The target was an ester cyclase from a bacterium of the Terrabacteria group, possibly a single domain of a larger protein. Its site spanned helices, strands and the loops between them, and the binder was a nanobody (VHH). Both the complexes and the binding outcomes described here came from computer modelling, with nothing measured.

Target sequence: MSTSTNEAIYRRLIEEGFNQGNLAVCDEIVAAGALEHQRGGGGDGTEGAKNTIKYLRSVFADFHITIDELVAVGDKVWARQRGGGTNIGSFAGQPPTGKTAFIDVIDIARFENGKMVEHWGVADQLGMMQALGLMRSPAART

Starting nanobody sequence: QVQLVESGGGLVQAGGSLRLSCAASGSVSSDDPMGWYRQAPGKQRELVAAILPDGSIIYADSVKGRFTLSRDNAKNTVYLQMNSLKPEDTAVYYCNVNSLPTYWGQGTQVTVSS

Folding the sequences together gives this model.
């Protein structure tokens, strides 16, 4: 599978799945046995990806991921992103704040035969807590 | 599938009022937040007001006390009563159902002249 094909498939997952809430795209793009390495995510496989999208969009209205940089090398896609929206659901067990915030996200996806089979990710959860006013910013400490 | 039709926008002088409405056709779950967003030229789209599944309403700080969101459950319609309008309220207002997938209206222009 070419690197440009993997890039197109990854971008489609982001735009149709995460940015529009079309869960059916996960059936096309994510392998049923895909390994999810990100802690606190929706779990493995196609159902794991759907659960992640459901969760994020339940917490953030107008949820959106912007891909700032992307490199497809070998069987992997590496992306630097920002993700977020308007906090209208429970985040970290807290009532919704109504604030709009975006955080940095690093994503890595491995592909086989046009399907995502493995995923790693890190989201700036601390930055989101601070942006939503749910904890004090480190820069304000004395 | 859901189609959202906004109405009620227009030109109004500062201090005036407008009432926006958004009628949803198709299946809309009460579990899906519904409300209004706005986008001024060159700005990001921002929340104005939304009704949550538990019936509570969230307002942006900039509109609290001036705008009132309500819902007519029988007609699947939300209303935004906008009072004490200011020039900074000038934007395209979009109705939204935060479902899977998410649905947006086409937008209705609100222009507040000084």

Residues are numbered sequentially along each chain, without an antibody numbering scheme. On the target, the helices presented Q20, K54 and R57, the loops G21, A61, D62, I88 and P96, and the strands T86 and G98. The nanobody met this surface with its three complementarity-determining regions (CDRs) and its framework, where R45 formed a salt bridge with target D62.

Each design carried one mutation in the nanobody and was compared with the reference, the best design up to that point. The first reference was the starting sequence.

## Design 1: L100→I

The CDR3 mutation L100→I was predicted to be deleterious. Leucine had rested against target G21, K54 and R57, whose long side chains offer nonpolar surface below their charged tips. The variant could not be placed reliably. Isoleucine is equally large but branches next to the backbone, so shape probably mattered here.

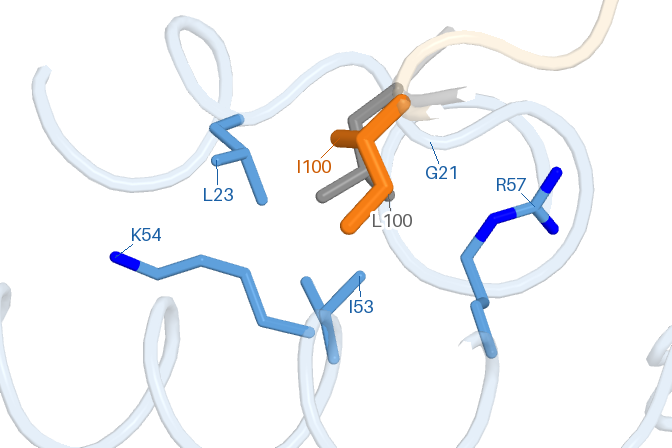
L100→I near target G21, K54 and R57, with the old side chain in gray, the new one in orange and target residues in blue. Dashes in these pictures mark polar contacts in a single prediction; some don't hold up in repeat predictions, and the text doesn't count them.

## Design 2: P33→F

Predicted affinity fell with P33→F in CDR1. The compact proline had lain against target I88, and the model found no dependable binding mode with phenylalanine. An aromatic ring suits isoleucine chemically, but it may have been too bulky, or the loop may have needed proline's rigidity.

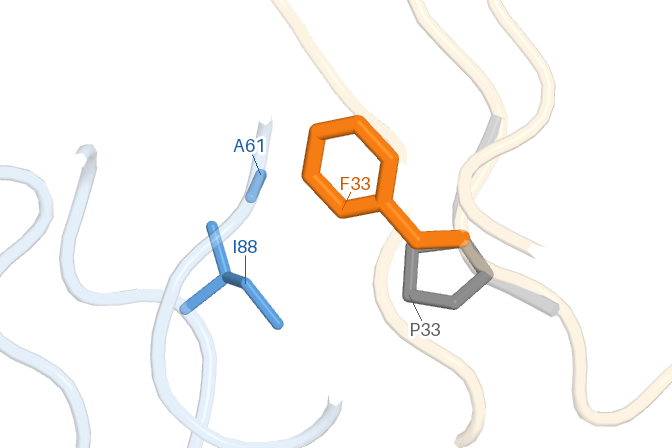
P33→F with target A61 and I88.

## Design 3: S99→N

S99→N, in CDR3, scored below the reference. Serine had only grazed target R57, and the variant's position on the target was uncertain. So marginal a contact did not explain the loss.

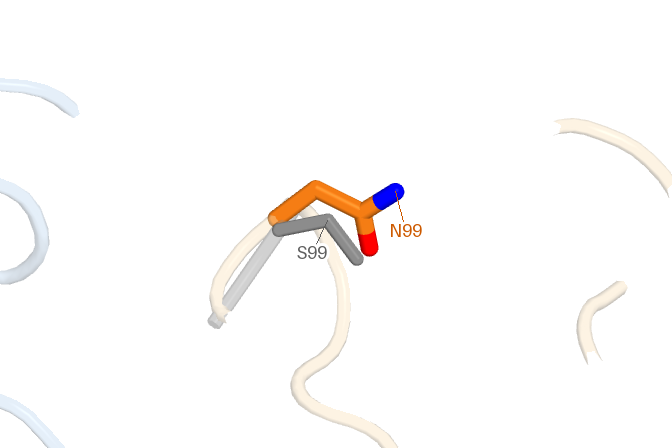
S99→N, with no target residue close enough to be drawn.

## Design 4: N98→P

Mutating CDR3 by N98→P was predicted to impair binding. Asparagine had hydrogen-bonded to the backbone of target R57 and leaned on A61. Proline cannot donate a hydrogen bond and restricts the backbone, and either property could explain why no trustworthy complex emerged.

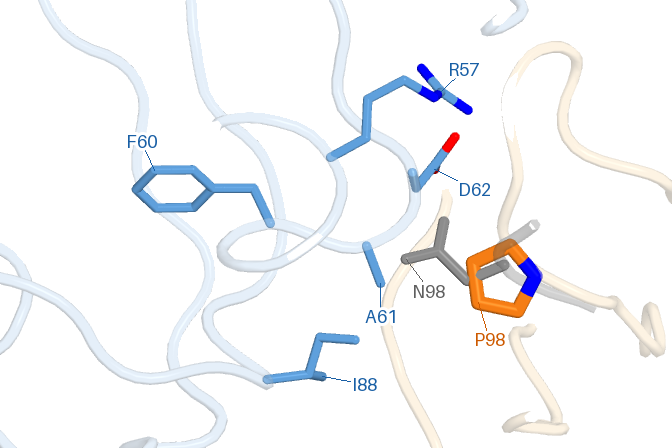
N98→P, laid onto the earlier design's pose, with target R57, A61 and D62.

## Design 5: L100→F

The design with L100→F in CDR3 ranked worse. Leucine's fit against target G21, K54 and R57 gave way to an ill-defined complex. Phenylalanine, like isoleucine, kept the position hydrophobic, which suggested that a broad, rigid ring was another unsuitable shape.

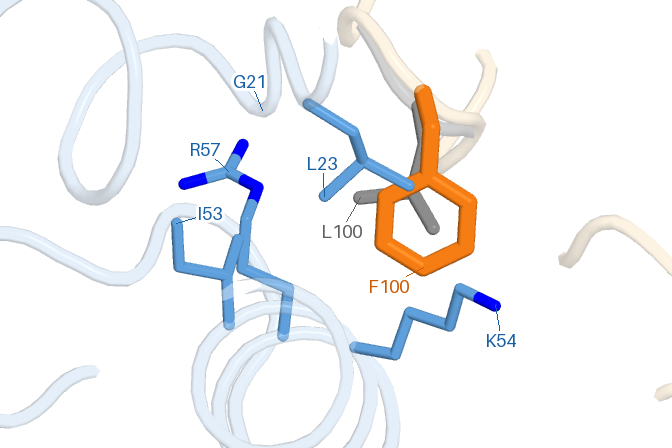
L100→F with target G21, K54 and R57.

## Design 6: N98→S

N98→S in CDR3 lowered predicted affinity. Serine can form hydrogen bonds, but it is shorter than asparagine and may have been unable to reach the backbone of target R57 or cover A61. The modelled arrangement was too doubtful to confirm this.

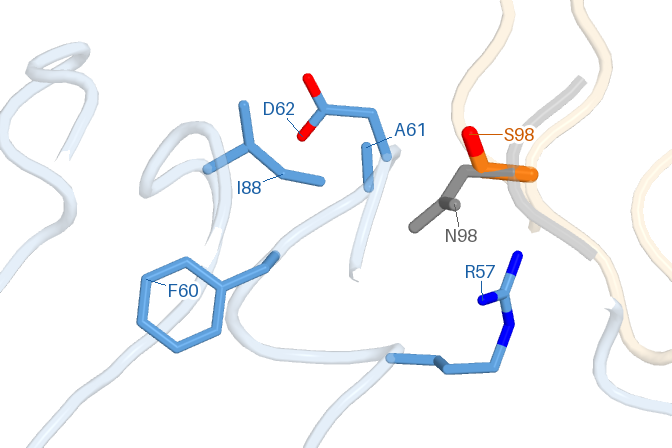
N98→S with target R57, A61 and D62.

## Design 7: P101→S

P101→S, also in CDR3, was predicted to be deleterious. Proline had merely brushed target Q20, G21 and N22, yet the serine variant had no well-defined placement. The ring may have served mainly to hold the loop in shape for its neighbours.

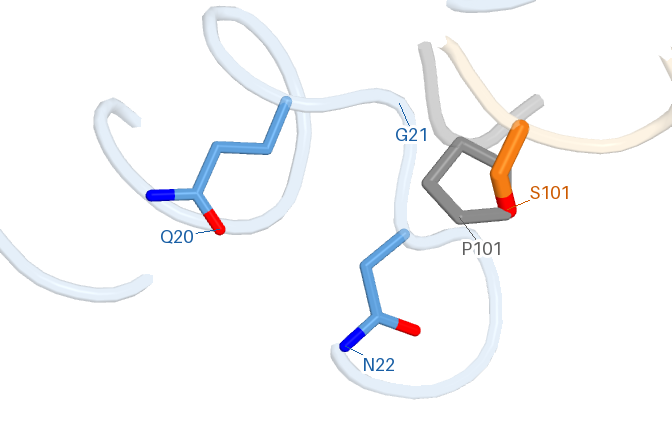
P101→S, laid onto the earlier design's pose, with target Q20, G21 and N22.

## Design 8: I58→L

Predicted affinity rose with I58→L in CDR2. Isoleucine had covered target P96 and G98, and leucine kept those contacts while also reaching I88. Moving the branch one carbon outward apparently let the same volume fit more of this nonpolar patch. This design became the reference.

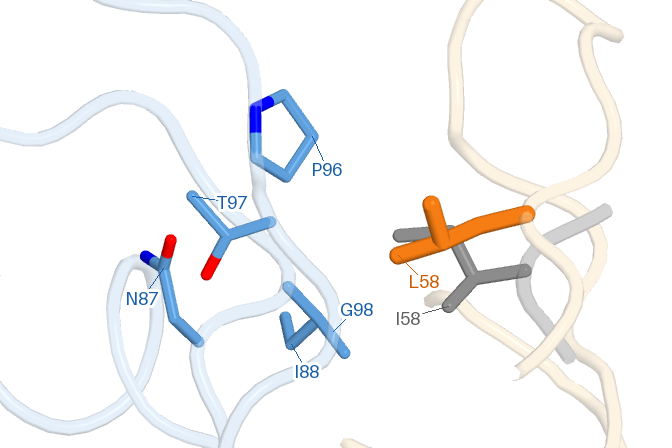
I58→L with target I88, P96 and G98.

## Design 9: L58→A

The CDR2 mutation L58→A was predicted to be strongly deleterious. A lone methyl group could hardly span target I88, P96 and G98 as leucine had, and the variant could not be positioned with confidence. The size of the loss suggested that this patch was an important anchor.

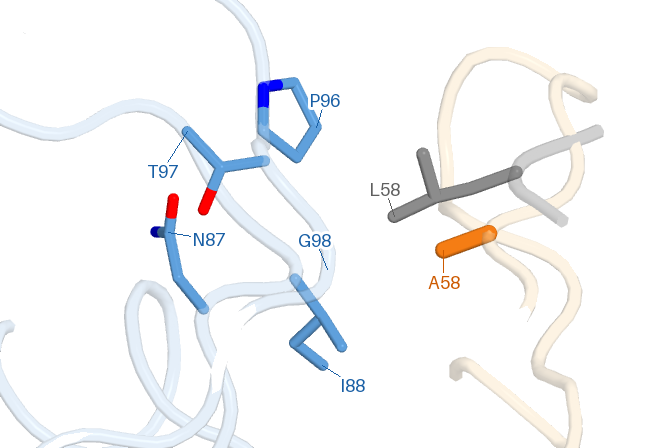
L58→A with target I88, P96 and G98.

## Design 10: L52→F

L52→F in CDR2 scored far below the reference. Leucine had sat at the fringe of the same patch, in light contact with target I88 and P96. Phenylalanine yielded no credible complex, perhaps because its ring crowded the patch or disturbed CDR2.

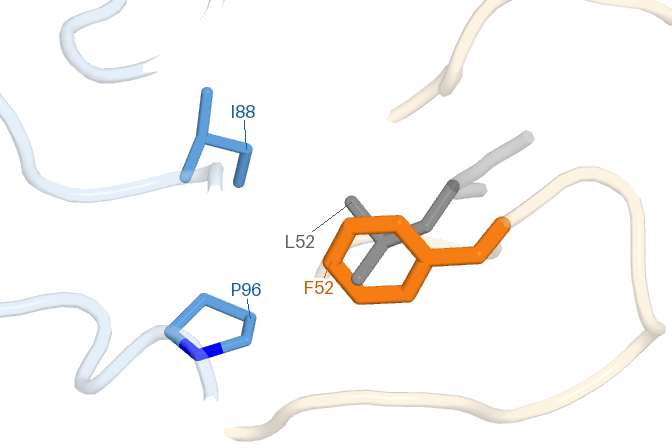
L52→F with target I88 and P96.

## Design 11: T102→Q

With T102→Q in CDR3, the design ranked worse. Threonine had hydrogen-bonded to target R57. Glutamine kept that bond and added bonds to target D62 and, backbone to backbone, to Q20. The contacts therefore did not account for the result, although ordering a long polar side chain and stripping away its water can cost more than new hydrogen bonds return.

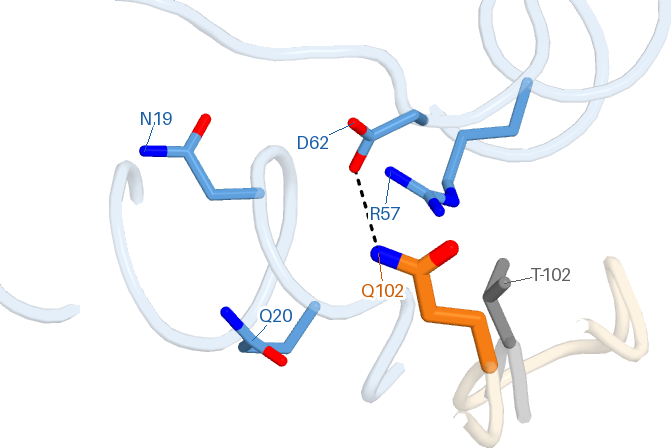
T102→Q with target Q20, R57 and D62.

## Design 12: L100→M

The CDR3 mutation L100→M was predicted to improve binding. Methionine met the same target residues as leucine, G21, K54 and R57. Nearby, nanobody N98 gained a hydrogen bond to the backbone of target D62, and the backbone of nanobody S99 gained one to target R57, while the salt bridge from nanobody R45 to target D62 was lost.

A flexible, unbranched chain may have let the loop settle in a way that leucine, isoleucine and phenylalanine did not. The mutation was carried forward alongside L58.

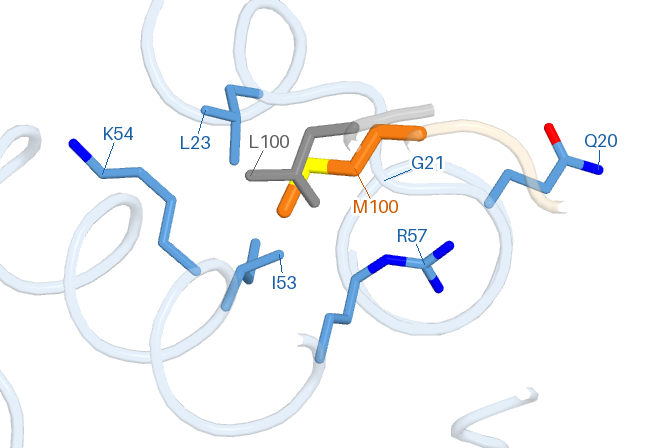
L100→M with target G21, K54 and R57.

## Design 13: L52→N

Predicted affinity fell sharply with L52→N in CDR2. Leucine's glancing contact with target I88 and P96 was replaced by an unreliable model of the complex. An amide is a poor partner for those nonpolar residues. Together with the phenylalanine result, this suggested that both size and polarity mattered here, although the sparse contacts did not explain such large losses.

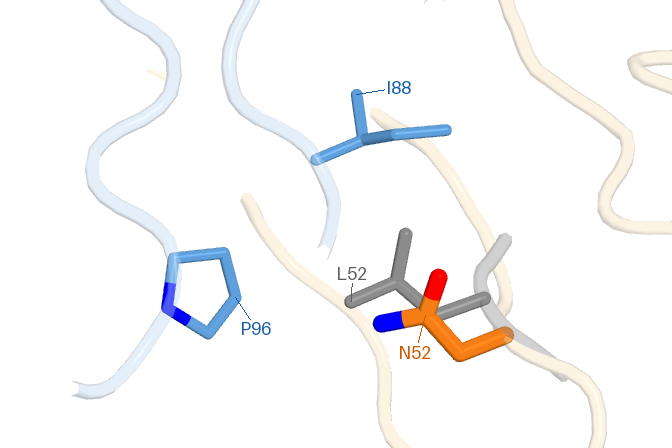
L52→N with target I88 and P96.

## Design 14: T102→D

T102→D in CDR3 was predicted to be beneficial. Threonine's hydrogen bond to target R57 became a salt bridge, and this charge pairing, which neutral glutamine could not offer, was the likely source of the gain.

The rest of the interface also shifted. Nanobody Y37 came against target A61, and nanobody R45 regained its salt bridge with target D62. The two hydrogen bonds that had arrived with M100 disappeared, as did the close contact of nanobody P33 with target I88. This design, carrying L58, M100 and D102, became the reference.

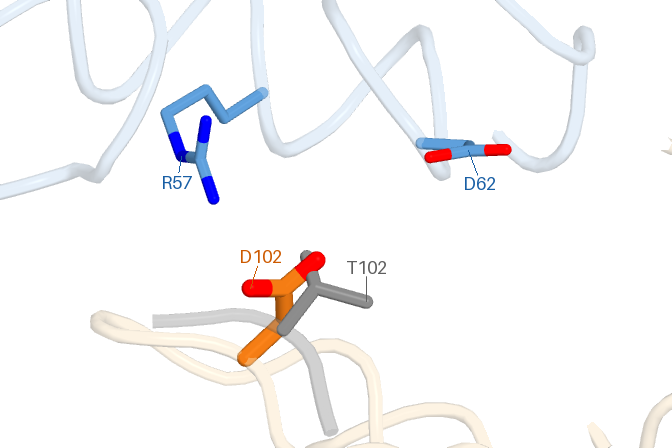
T102→D with target R57 and D62.

## Design 15: P101→E

The design with P101→E in CDR3 ranked far worse. Proline had only skimmed target Q20 and G21, and with glutamate the binding mode was unresolved. As with serine, losing the ring may have loosened the loop, and a negative charge beside nanobody D102 may have added repulsion.

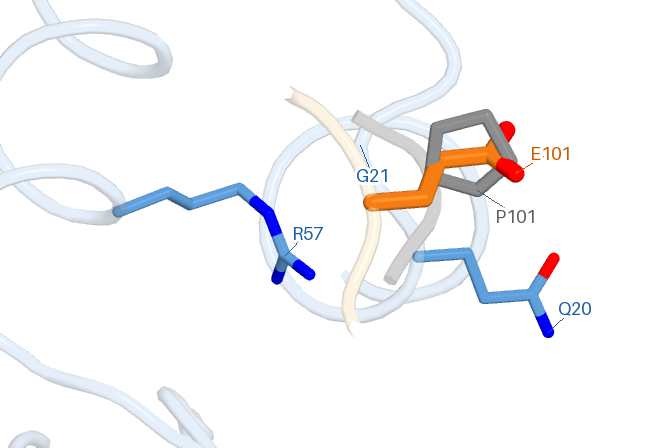
P101→E with target Q20, G21 and R57.

## Design 16: P33→M

P33→M in CDR1 was predicted to impair binding severely. Proline now made only faint contact with target I88, whereas methionine pressed against both I88 and A61.

Other nanobody residues changed partners on the target: Y37 moved from A61 to D62, L47 moved from G98 to T86, L52 closed on I88, and L58 lost P96. The longer side chain seemed to have pushed the nanobody out of its favored seating, consistent with the earlier result for phenylalanine.

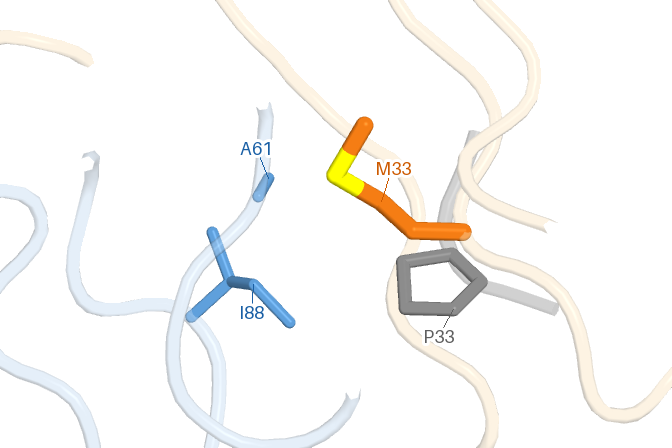
P33→M with target A61 and I88.

## Design 17: N98→S

N98→S in CDR3, now made in the current reference, scored below it. Serine lost asparagine's hydrogen bond to the backbone of target R57 and kept only slight contact with target A61 and I88. Nanobody Y37 also parted from target A61, and nanobody D102 came close to the like charge of target D62. Asparagine thus appeared to help align the surrounding interface.

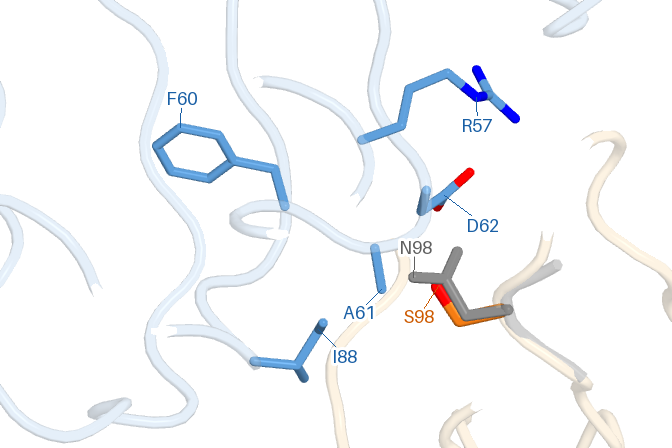
N98→S with target R57, A61, D62 and I88.

## Design 18: M100→D

The CDR3 mutation M100→D reduced predicted affinity. In the reference, methionine lay against target G21, L23, I53, K54 and R57. Aspartate retained only R57, with which it formed a salt bridge. That charge pair apparently could not repay the loss of nonpolar contact, even though aspartate had been favorable at nanobody position 102.

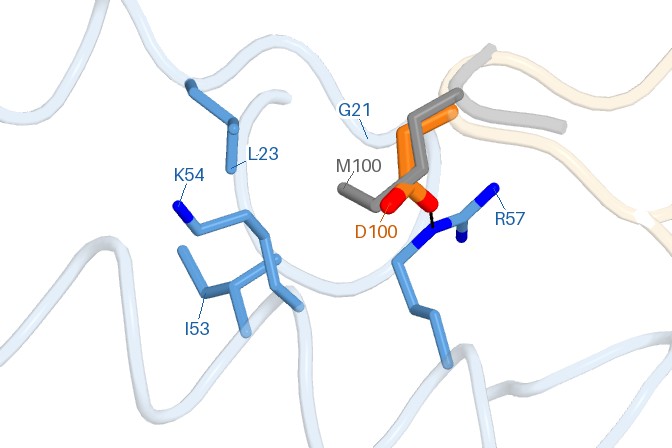
M100→D with target G21, L23, I53, K54 and R57.

## The final design and the target's preferences

The best design overall was design 14, which combined I58→L, L100→M and T102→D. It ranked far better than the starting nanobody, and its interface was predicted with confidence.

Final nanobody sequence: QVQLVESGGGLVQAGGSLRLSCAASGSVSSDDPMGWYRQAPGKQRELVAAILPDGSILYADSVKGRFTLSRDNAKNTVYLQMNSLKPEDTAVYYCNVNSMPDYWGQGTQVTVSS

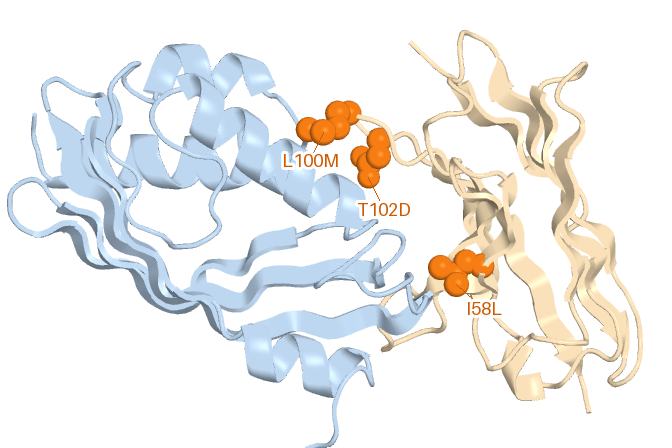
The final complex, with the target in pale blue, the nanobody in pale orange and the side chains that differ from the start as orange spheres.

The predictions favored two nonpolar anchors on the nanobody. Leucine at position 58 covered target I88, P96, T97 and G98, and was preferred to isoleucine and strongly to alanine. Flexible methionine at position 100 lay along target G21, L23, I53, K54 and R57, and was preferred to branched, aromatic or acidic side chains.

They also favored two polar partners for target R57: asparagine at nanobody position 98 for its backbone, and aspartate at position 102 for its charge. The framework, never mutated, completed the modelled interface, with R45 and W104 at target D62, Y37 at target A61 and T86, and L47 at target G98.

At the margins, the predictions favored keeping nanobody P33, L52, S99 and P101 despite their sparse contacts. They weighed against extra bulk at positions 33 and 52, a polar amide at 52, loss of proline at 101, and any added contact that came at the expense of the two anchors.